An exposed aspartate, on a helix near the C-terminal end of the braconid wasp protein NATD1, stands out at the site this nanobody is modelled against. It has a glutamate next door and a run of hydrophobic side chains just beyond. All the structures and outcomes here are computed predictions, and none comes from an experiment.

The target sequence, possibly one domain of the protein: MNTSTLFISHFSRIIIQTRCLFGVHHNPKRQIFYIKLNNNERATLLYKKNDNILDIKSVYVPEEYENRGIARLLAEAAFTYAIKENFNLILTCKYTQRVYEKIKSPELEDRVIGPLNLLKPL

The starting nanobody: QVQLQESGGGLVQAGGSLRLSCAASGNIFRIGSAGWYRQAPGKEREFVAAIARGGTTLYADSVKGRFTISRDNAKNTVYLQMNSLKPEDTAVYYCASIANGYWGQGTQVTVSS

Predicted structure:
Amino acid sequence: MNTSTLFISHFSRIIIQTRCLFGVHHNPKRQIFYIKLNNNERATLLYKKNDNILDIKSVYVPEEYENRGIARLLAEAAFTYAIKENFNLILTCKYTQRVYEKIKSPELEDRVIGPLNLLKPL
Amino acid sequence: QVQLQESGGGLVQAGGSLRLSCAASGNIFRIGSAGWYRQAPGKEREFVAAIARGGTTLYADSVKGRFTISRDNAKNTVYLQMNSLKPEDTAVYYCASIANGYWGQGTQVTVSS
Repeated sequence: MNTSTLFISHFSRIIIQTRCLFGVHHNPKRQIFYIKLNNNERATLLYKKNDNILDIKSVYVPEEYENRGIARLLAEAAFTYAIKENFNLILTCKYTQRVYEKIKSPELEDRVIGPLNLLKPL
Repeated sequence: QVQLQESGGGLVQAGGSLRLSCAASGNIFRIGSAGWYRQAPGKEREFVAAIARGGTTLYADSVKGRFTISRDNAKNTVYLQMNSLKPEDTAVYYCASIANGYWGQGTQVTVSS
């Protein structure tokens, strides 16, 4: 059970189980990160890895689960994976571009090399 | 404010070569991932090349084999070697610090027939 906030690090079984099927799962063969939600729904981050470049393609969160930090958890898992495995990043997914801009760290700043529309002319 | 300054642009005949430089100045102590983009009149900005701090490169298909991006981390400088230039390479070329979302002011490259 992944707990994504220090405030809830002390386990409350009933509340966590009803609000959180949290656990960011990673299937590297299918190139996805996902979180299981209620009613057989999933939030999913899709990527494509070529050699040492990991291109984060999209993040999907069901509408009723939006604005709960779920997409942020998926983005952070993908970033952590790239850092741990020493991959470079292309952030095709616009949401992950925004997360990157908020977190910015030397580890990410050294590795993000795209996408084409990440920057605008002055 | 971050300042990136491009240099090395100019007029060159088709088939010729140019080397662009991008130097960080002012408050920039460290360039992370960097890139070159270009914009021809009336067109949208277009990716040319990118380089991670560790040296991994990525190129647009239109420039593969002709352009080479490189960097000198000790000098906080990024380069674009442009060979076999074509008239369609005519554009303002912008250096970018991809990591920080900052652009240089651009340098004009004009390739004549």

Numbering is sequential along each chain, with no antibody scheme. The acidic pair is the target's Glu109 and Asp110, which the binder initially meets with CDR1, CDR2 and CDR3. The binder's CDR3 and framework cover the target's Leu116 and Leu119, while CDR2 also reaches Ile53 and Asn88 on the target's strands. Substitutions always refer to the binder, and each variant is built on, and compared with, the best design so far.

T56D with A99T scores far below the starting design. In CDR2, Thr56 hydrogen-bonds to the target's Asn52 and Asn88 and rests against its Ile53. In CDR3, Ala99 touches the target's Glu109 and makes a backbone hydrogen bond to its Tyr100. The variant has no reliable pose, so its contacts are unknown. Either burying a charge or crowding the alanine's space could be responsible.

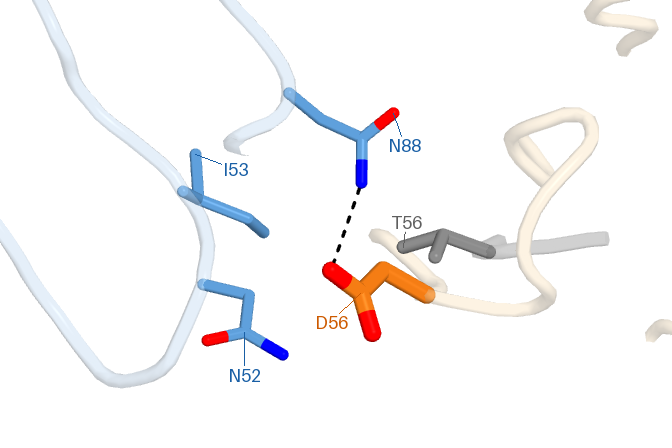
T56D beside the target's Asn52, Ile53 and Asn88, with the old side chain gray, the new one orange and target residues blue. Dashes in these pictures mark polar contacts in a single prediction; only those that persist from model to model count as bonds in the text.

A99Y alone is predicted to diminish binding sharply, and the binder can no longer be placed with confidence. Since Ala99 lies close against the target's Glu109, a reasonable inference is that an aromatic ring does not fit there.

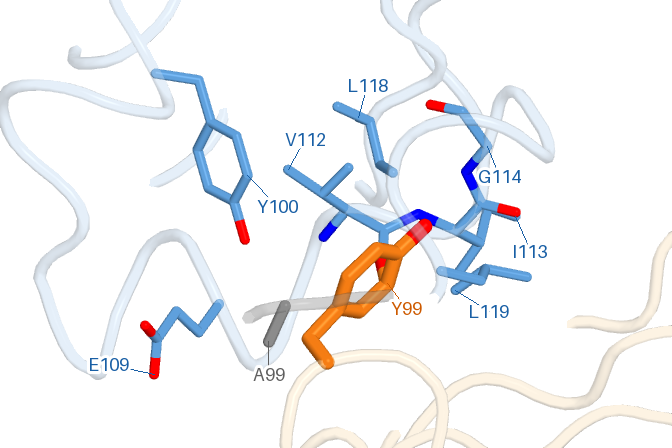
A99Y with the target's Tyr100, Glu109, Val112 and Ile113.

S33V also scores far below the start. Ser33, in CDR1, hydrogen-bonds to the backbone of the target's Glu109, Asp110 and Val112 and touches Ile113. Valine has no hydroxyl, and no dependable pose emerges. This arrangement of the interface seems to rely on those bonds, with nothing in the variant making up for them.

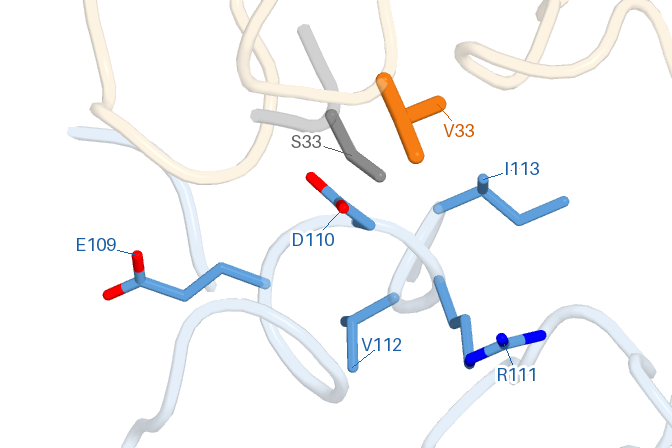
S33V beside the target's Glu109 to Ile113.

Combining A52S, T56N and N100E brings a large drop in predicted binding. The binder's Ala52 only grazes the target's Asn88, Asp110 and Ile113, Thr56 holds the strand contacts, and Asn100 hydrogen-bonds to the target's Glu109. A glutamate facing that acid could be repelled, but with three changes and an uncertain pose, no single cause can be assigned.

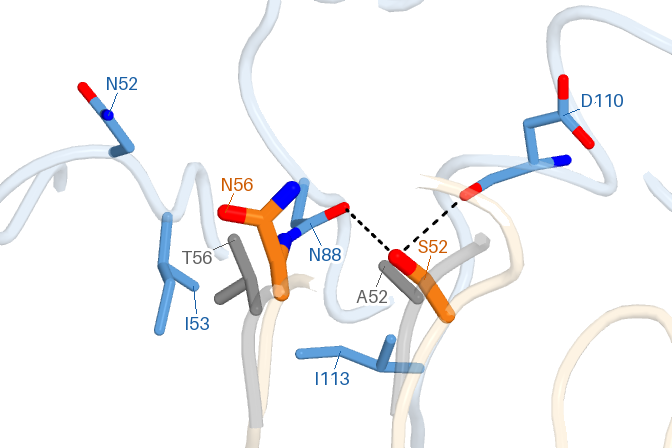
T56N and A52S among the target's Asn52, Ile53, Asn88, Asp110 and Ile113.

S33T, I98V and G101T together score far below the start. Threonine keeps a hydroxyl at 33 but adds a methyl near the target backbone. In CDR3, valine shortens Ile98, which lies against the target's Ile113 and Leu119, and threonine replaces a glycine that just brushes Leu119. The resulting pose is too uncertain to show which change matters.

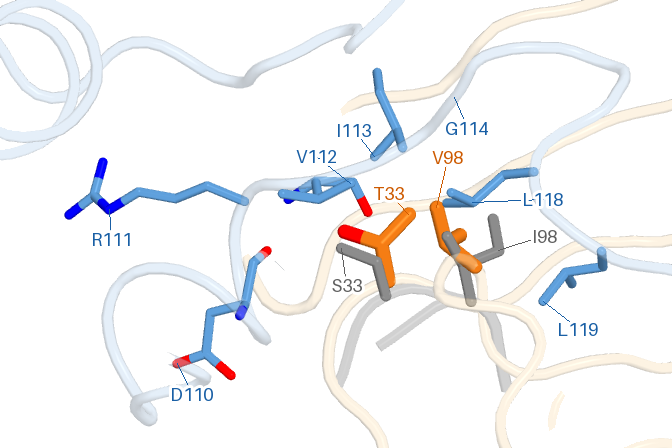
S33T and I98V laid onto the earlier design's pose, near the target's Asp110, Ile113 and Leu119.

N100Y is predicted to diminish binding. It replaces the small amide that hydrogen-bonds to the target's Glu109 with a large neutral ring, and the model settles on no clear pose. Tyrosine may be unable to reproduce that bond, and it offers the acidic patch no complementary charge.

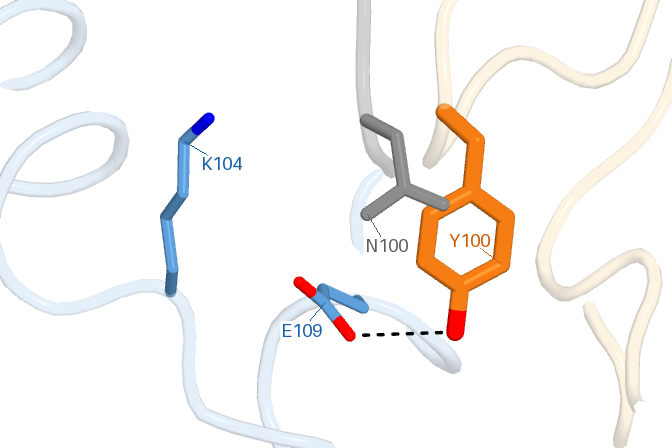
N100Y near the target's Lys104 and Glu109.

With S97D, the score falls far below the start. Ser97 in CDR3 has only a faint contact with the target's Leu119, and the variant yields no trustworthy pose, so the contacts do not explain the loss. A disturbed loop conformation is one possibility.

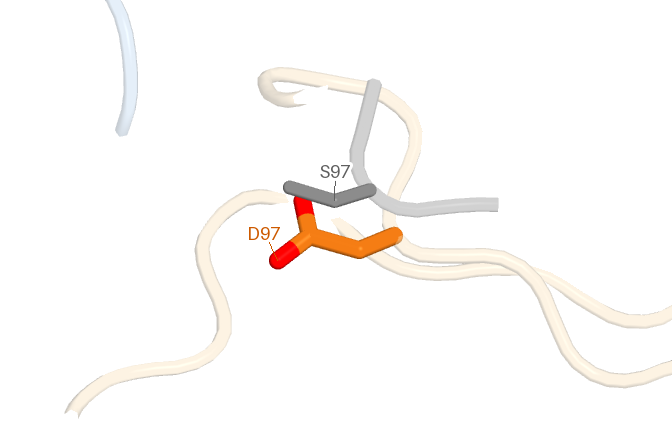
S97D, with no target residue close enough to be drawn.

I51Y, T56N and N100K are predicted to diminish binding greatly. Ile51 in CDR2 hardly meets the target's Ile113, whereas Thr56 and Asn100 both make hydrogen bonds. Lysine could in principle suit the acidic patch, but any benefit would be hidden if the bulky tyrosine or the loss of threonine unsettles CDR2. There is no reliable pose to inspect.

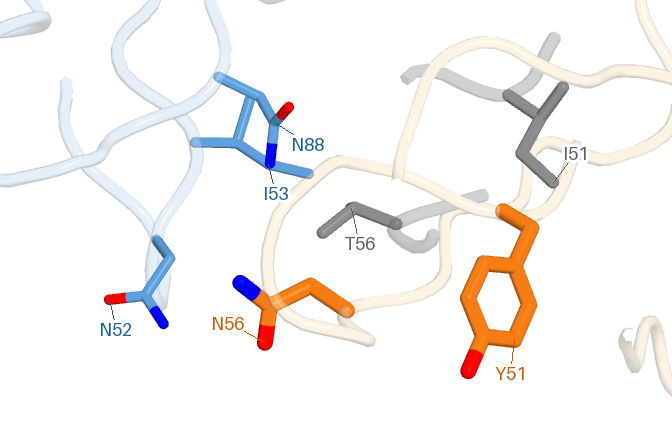
T56N and I51Y, with the target's Asn52, Ile53 and Asn88.

A52K plus I98W scores below the start. Both add bulk: lysine where the binder's Ala52 skims the target's Asn88, Asp110 and Ile113, and tryptophan where Ile98 meets Ile113 and Leu119. Crowding at either position is plausible, though the placement is too uncertain to confirm it.

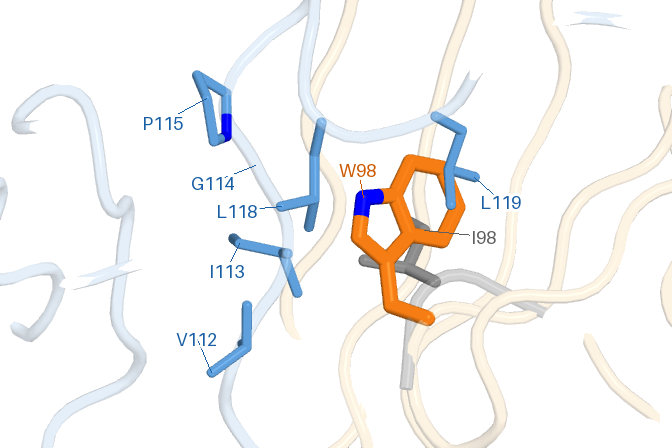
I98W laid onto the earlier design's pose, beside the target's Ile113, Leu118 and Leu119.

For S33Y, A50I and A96W, predicted binding is much diminished. Three small residues grow at once: Ser33 against the target backbone, Ala50 at the edge of the target's Ile113, and Ala96 against its Leu119. No convincing pose forms, perhaps because the larger side chains hold the two surfaces apart.

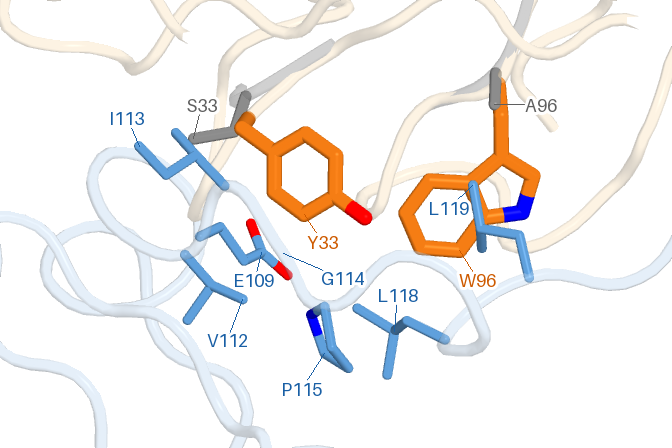
S33Y and A96W laid onto the earlier design's pose, near the target's Glu109, Ile113 and Leu119.

G54Q with I98V scores above the start and becomes the best design so far. Gly54 in CDR2 has no consistent contact, while glutamine just reaches the target's Asn86. Val98 keeps the isoleucine's contacts with the target's Ile113 and Leu119, so a smaller hydrophobic side chain appears sufficient. These modest differences do not clearly explain the gain or divide the credit, and both substitutions carry forward.

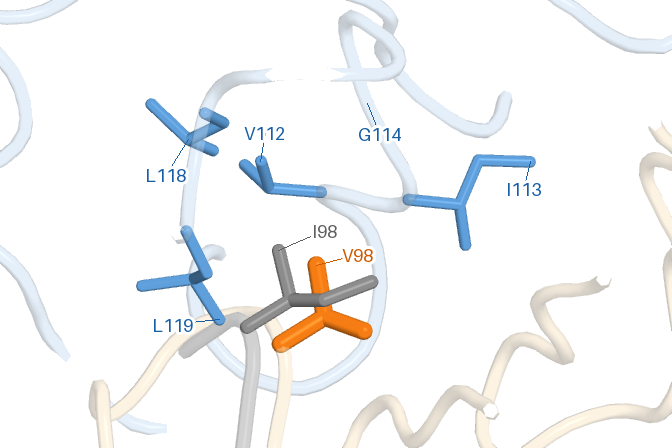
I98V beside the target's Val112, Ile113, Gly114, Leu118 and Leu119.

I51W scores far below this new best and loses the well-defined pose. Ile51 has little contact beyond brushing the target's Ile113. This position usually points into a nanobody's core, so tryptophan may distort the base of CDR2, as tyrosine may have done earlier.

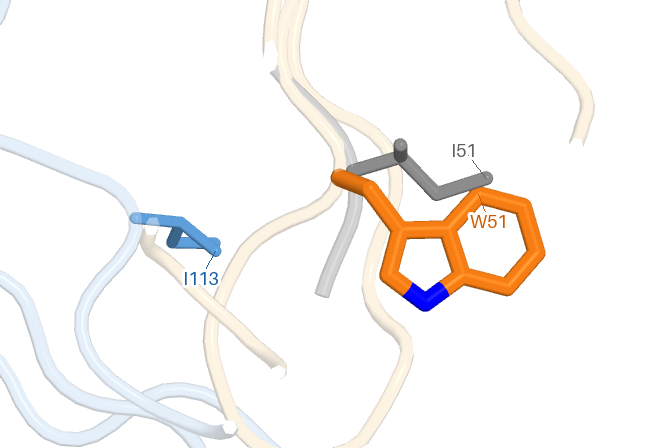
I51W laid onto the earlier design's pose, with the target's Ile113.

G32A, A52V and T56R together are predicted to diminish binding severely. Gly32 in CDR1 lightly touches the target's Glu109 and Asp110, and Ala52 sits just off Asn88, Asp110 and Ile113. Arginine replaces the compact threonine that meets the target's Ile53 and hydrogen-bonds to Asn88. All three add volume near the interface, but the unresolved pose leaves their separate effects unknown.

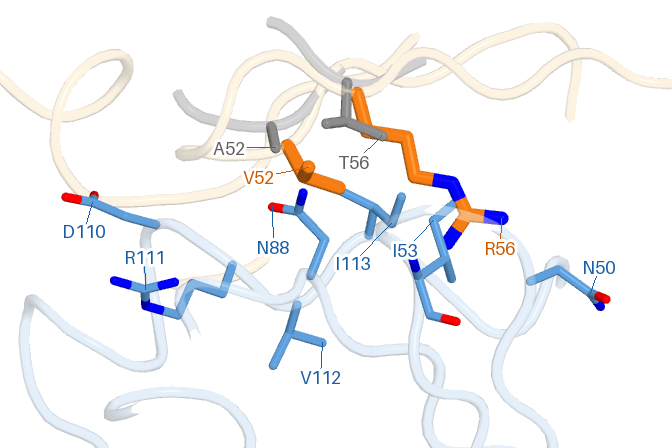
T56R and A52V laid onto the earlier design's pose, near the target's Ile53, Asn88, Asp110 and Ile113.

The variant with S97N, A99L and G101D scores far below the best design so far, again without a dependable pose. The binder's Ser97 and Gly101 are only marginally in contact with the target's Leu119, while Ala99 fits against its Glu109. Leucine failing at 99 would match the idea of limited room there, although the other two changes could also reshape CDR3.

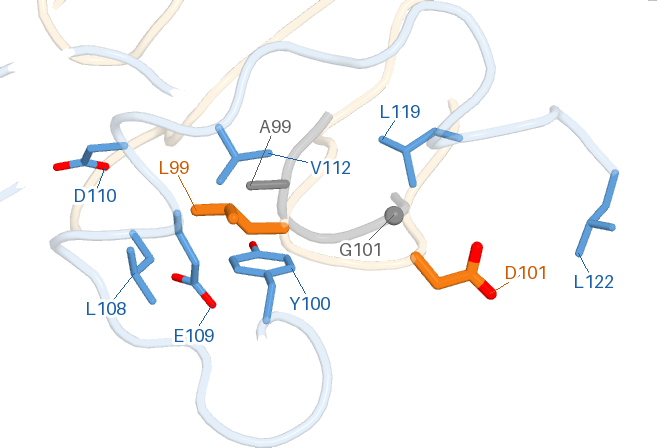
A99L and G101D laid onto the earlier design's pose, near the target's Tyr100, Glu109, Leu119 and Leu122.

S33V, L58N and N100R are predicted to boost binding, and all three carry forward. The pose shifts. Val33 gives up serine's backbone hydrogen bonds and rests against the target's Asp110. Asn58 in CDR2 hydrogen-bonds to the backbone of the target's Ile113, which leucine only grazed. Arg100 forms a salt bridge with Asp110, where asparagine had by now little contact even with Glu109.

Elsewhere, the binder's Arg30 loses its salt bridge to Asp110, and Arg53 trades its backbone bond and packing there for a salt bridge. The binder's Phe47 gains contact with Leu119, and Gln54 a hydrogen bond to Asn86. Since S33V alone scored far lower, valine's effect seems to depend on context, perhaps because the new polar contacts support a pose that does not need serine.

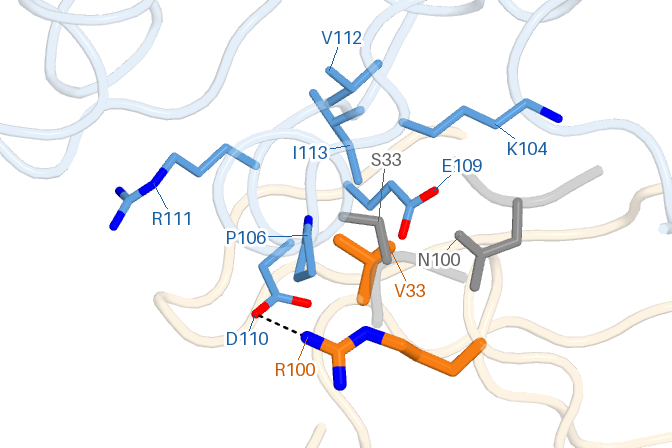
S33V and N100R with the target's Glu109, Asp110 and neighbouring residues.

R53P scores far above that design and becomes the best design so far. In CDR2, the salt bridge from Arg53 to the target's Asp110 gives way to a close contact from the proline ring. The binder's Arg45 also loses contact with the target's Pro121, and Gln54 its bond to Asn86. The contacts alone do not explain so large a gain. Proline restricts the backbone and may hold CDR2 in a suitable shape, while Arg100 already supplies a countercharge for Asp110.

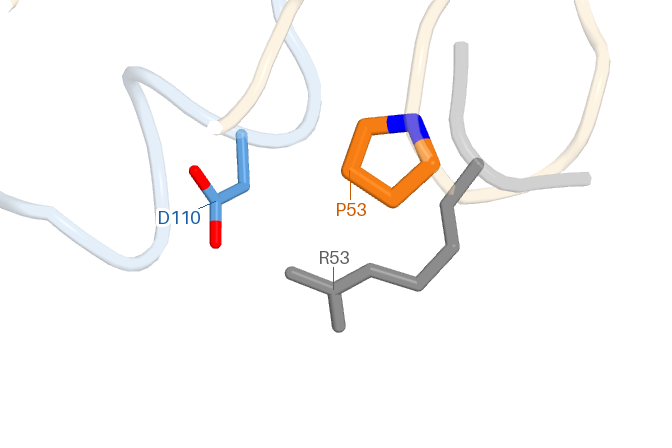
R53P beside the target's Asp110.

P53V is predicted to diminish binding sharply. Valine scarcely reaches the target's Asp110, and although the binder's Gln54 regains its hydrogen bond to Asn86, that does not compensate. This suggests that proline contributes its particular shape or rigidity, beyond being small and uncharged.

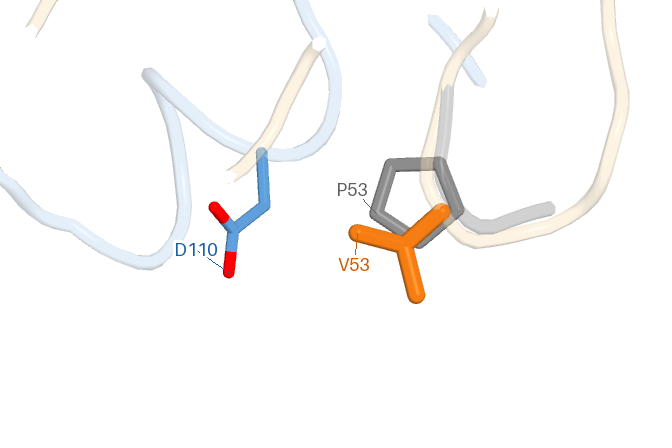
P53V beside the target's Asp110.

P53R with T56H scores far below the best design so far. Arg53 touches the target's Asp110 and restores the salt bridge. His56 still lies against the target's Ile53 and Asn88, but lacks threonine's hydrogen bond to Asn88 and its contact with Ile113. The binder's Gln54 loses its own bond to Asn88 too. Arginine has already scored far below proline at 53, so the histidine's share of the loss is uncertain.

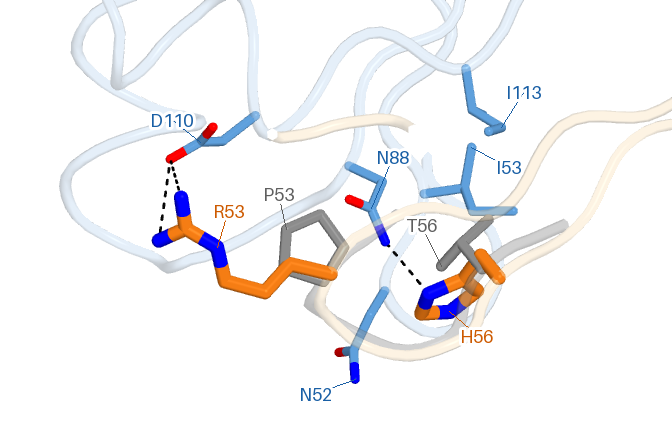
T56H and P53R among the target's Asn52, Ile53, Asn88, Asp110 and Ile113.

The best design overall carries S33V, R53P, G54Q, L58N, I98V and N100R. It scores far above the start and has a confidently predicted interface.

Its sequence: QVQLQESGGGLVQAGGSLRLSCAASGNIFRIGVAGWYRQAPGKEREFVAAIAPQGTTNYADSVKGRFTISRDNAKNTVYLQMNSLKPEDTAVYYCASVARGYWGQGTQVTVSS

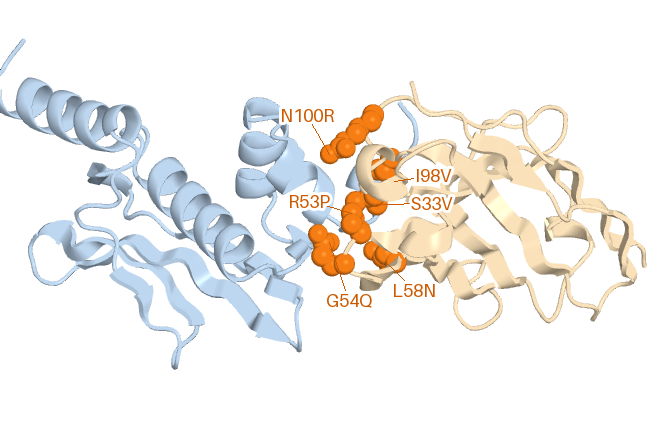
The whole final complex, with the target pale blue, the binder pale orange and the side chains that differ from the start as orange spheres.

Against this target, the predictions favor surrounding Asp110 with an arginine at binder position 100 for the salt bridge, and compact Val33 and Pro53 for close contact. Proline has the clearest individual support, while valine is favored only alongside Asn58 and Arg100. On the CDR2 side, they favor neutral polar residues: Gln54 bonds to the target's Asn88 and the Asp110 backbone, Thr56 bonds to Asn88 while touching Ile53 and Ile113, and Asn58 bonds to the Ile113 backbone. The target's Leu116, Leu119 and Pro121 take hydrophobic cover from the binder's Val98 and framework Tyr37, Phe47 and Trp103, with Tyr37 also bonding to the Leu119 backbone. A small residue at 99 suits the close approach to Glu109.

The predictions disfavor large aromatics at binder positions 51, 99 and 100, and aspartate at 97. Every variant that replaces Thr56, enlarges Ala52 or Gly101, or adds an acidic residue also scores lower, though most of that evidence comes from combined substitutions and warrants more caution.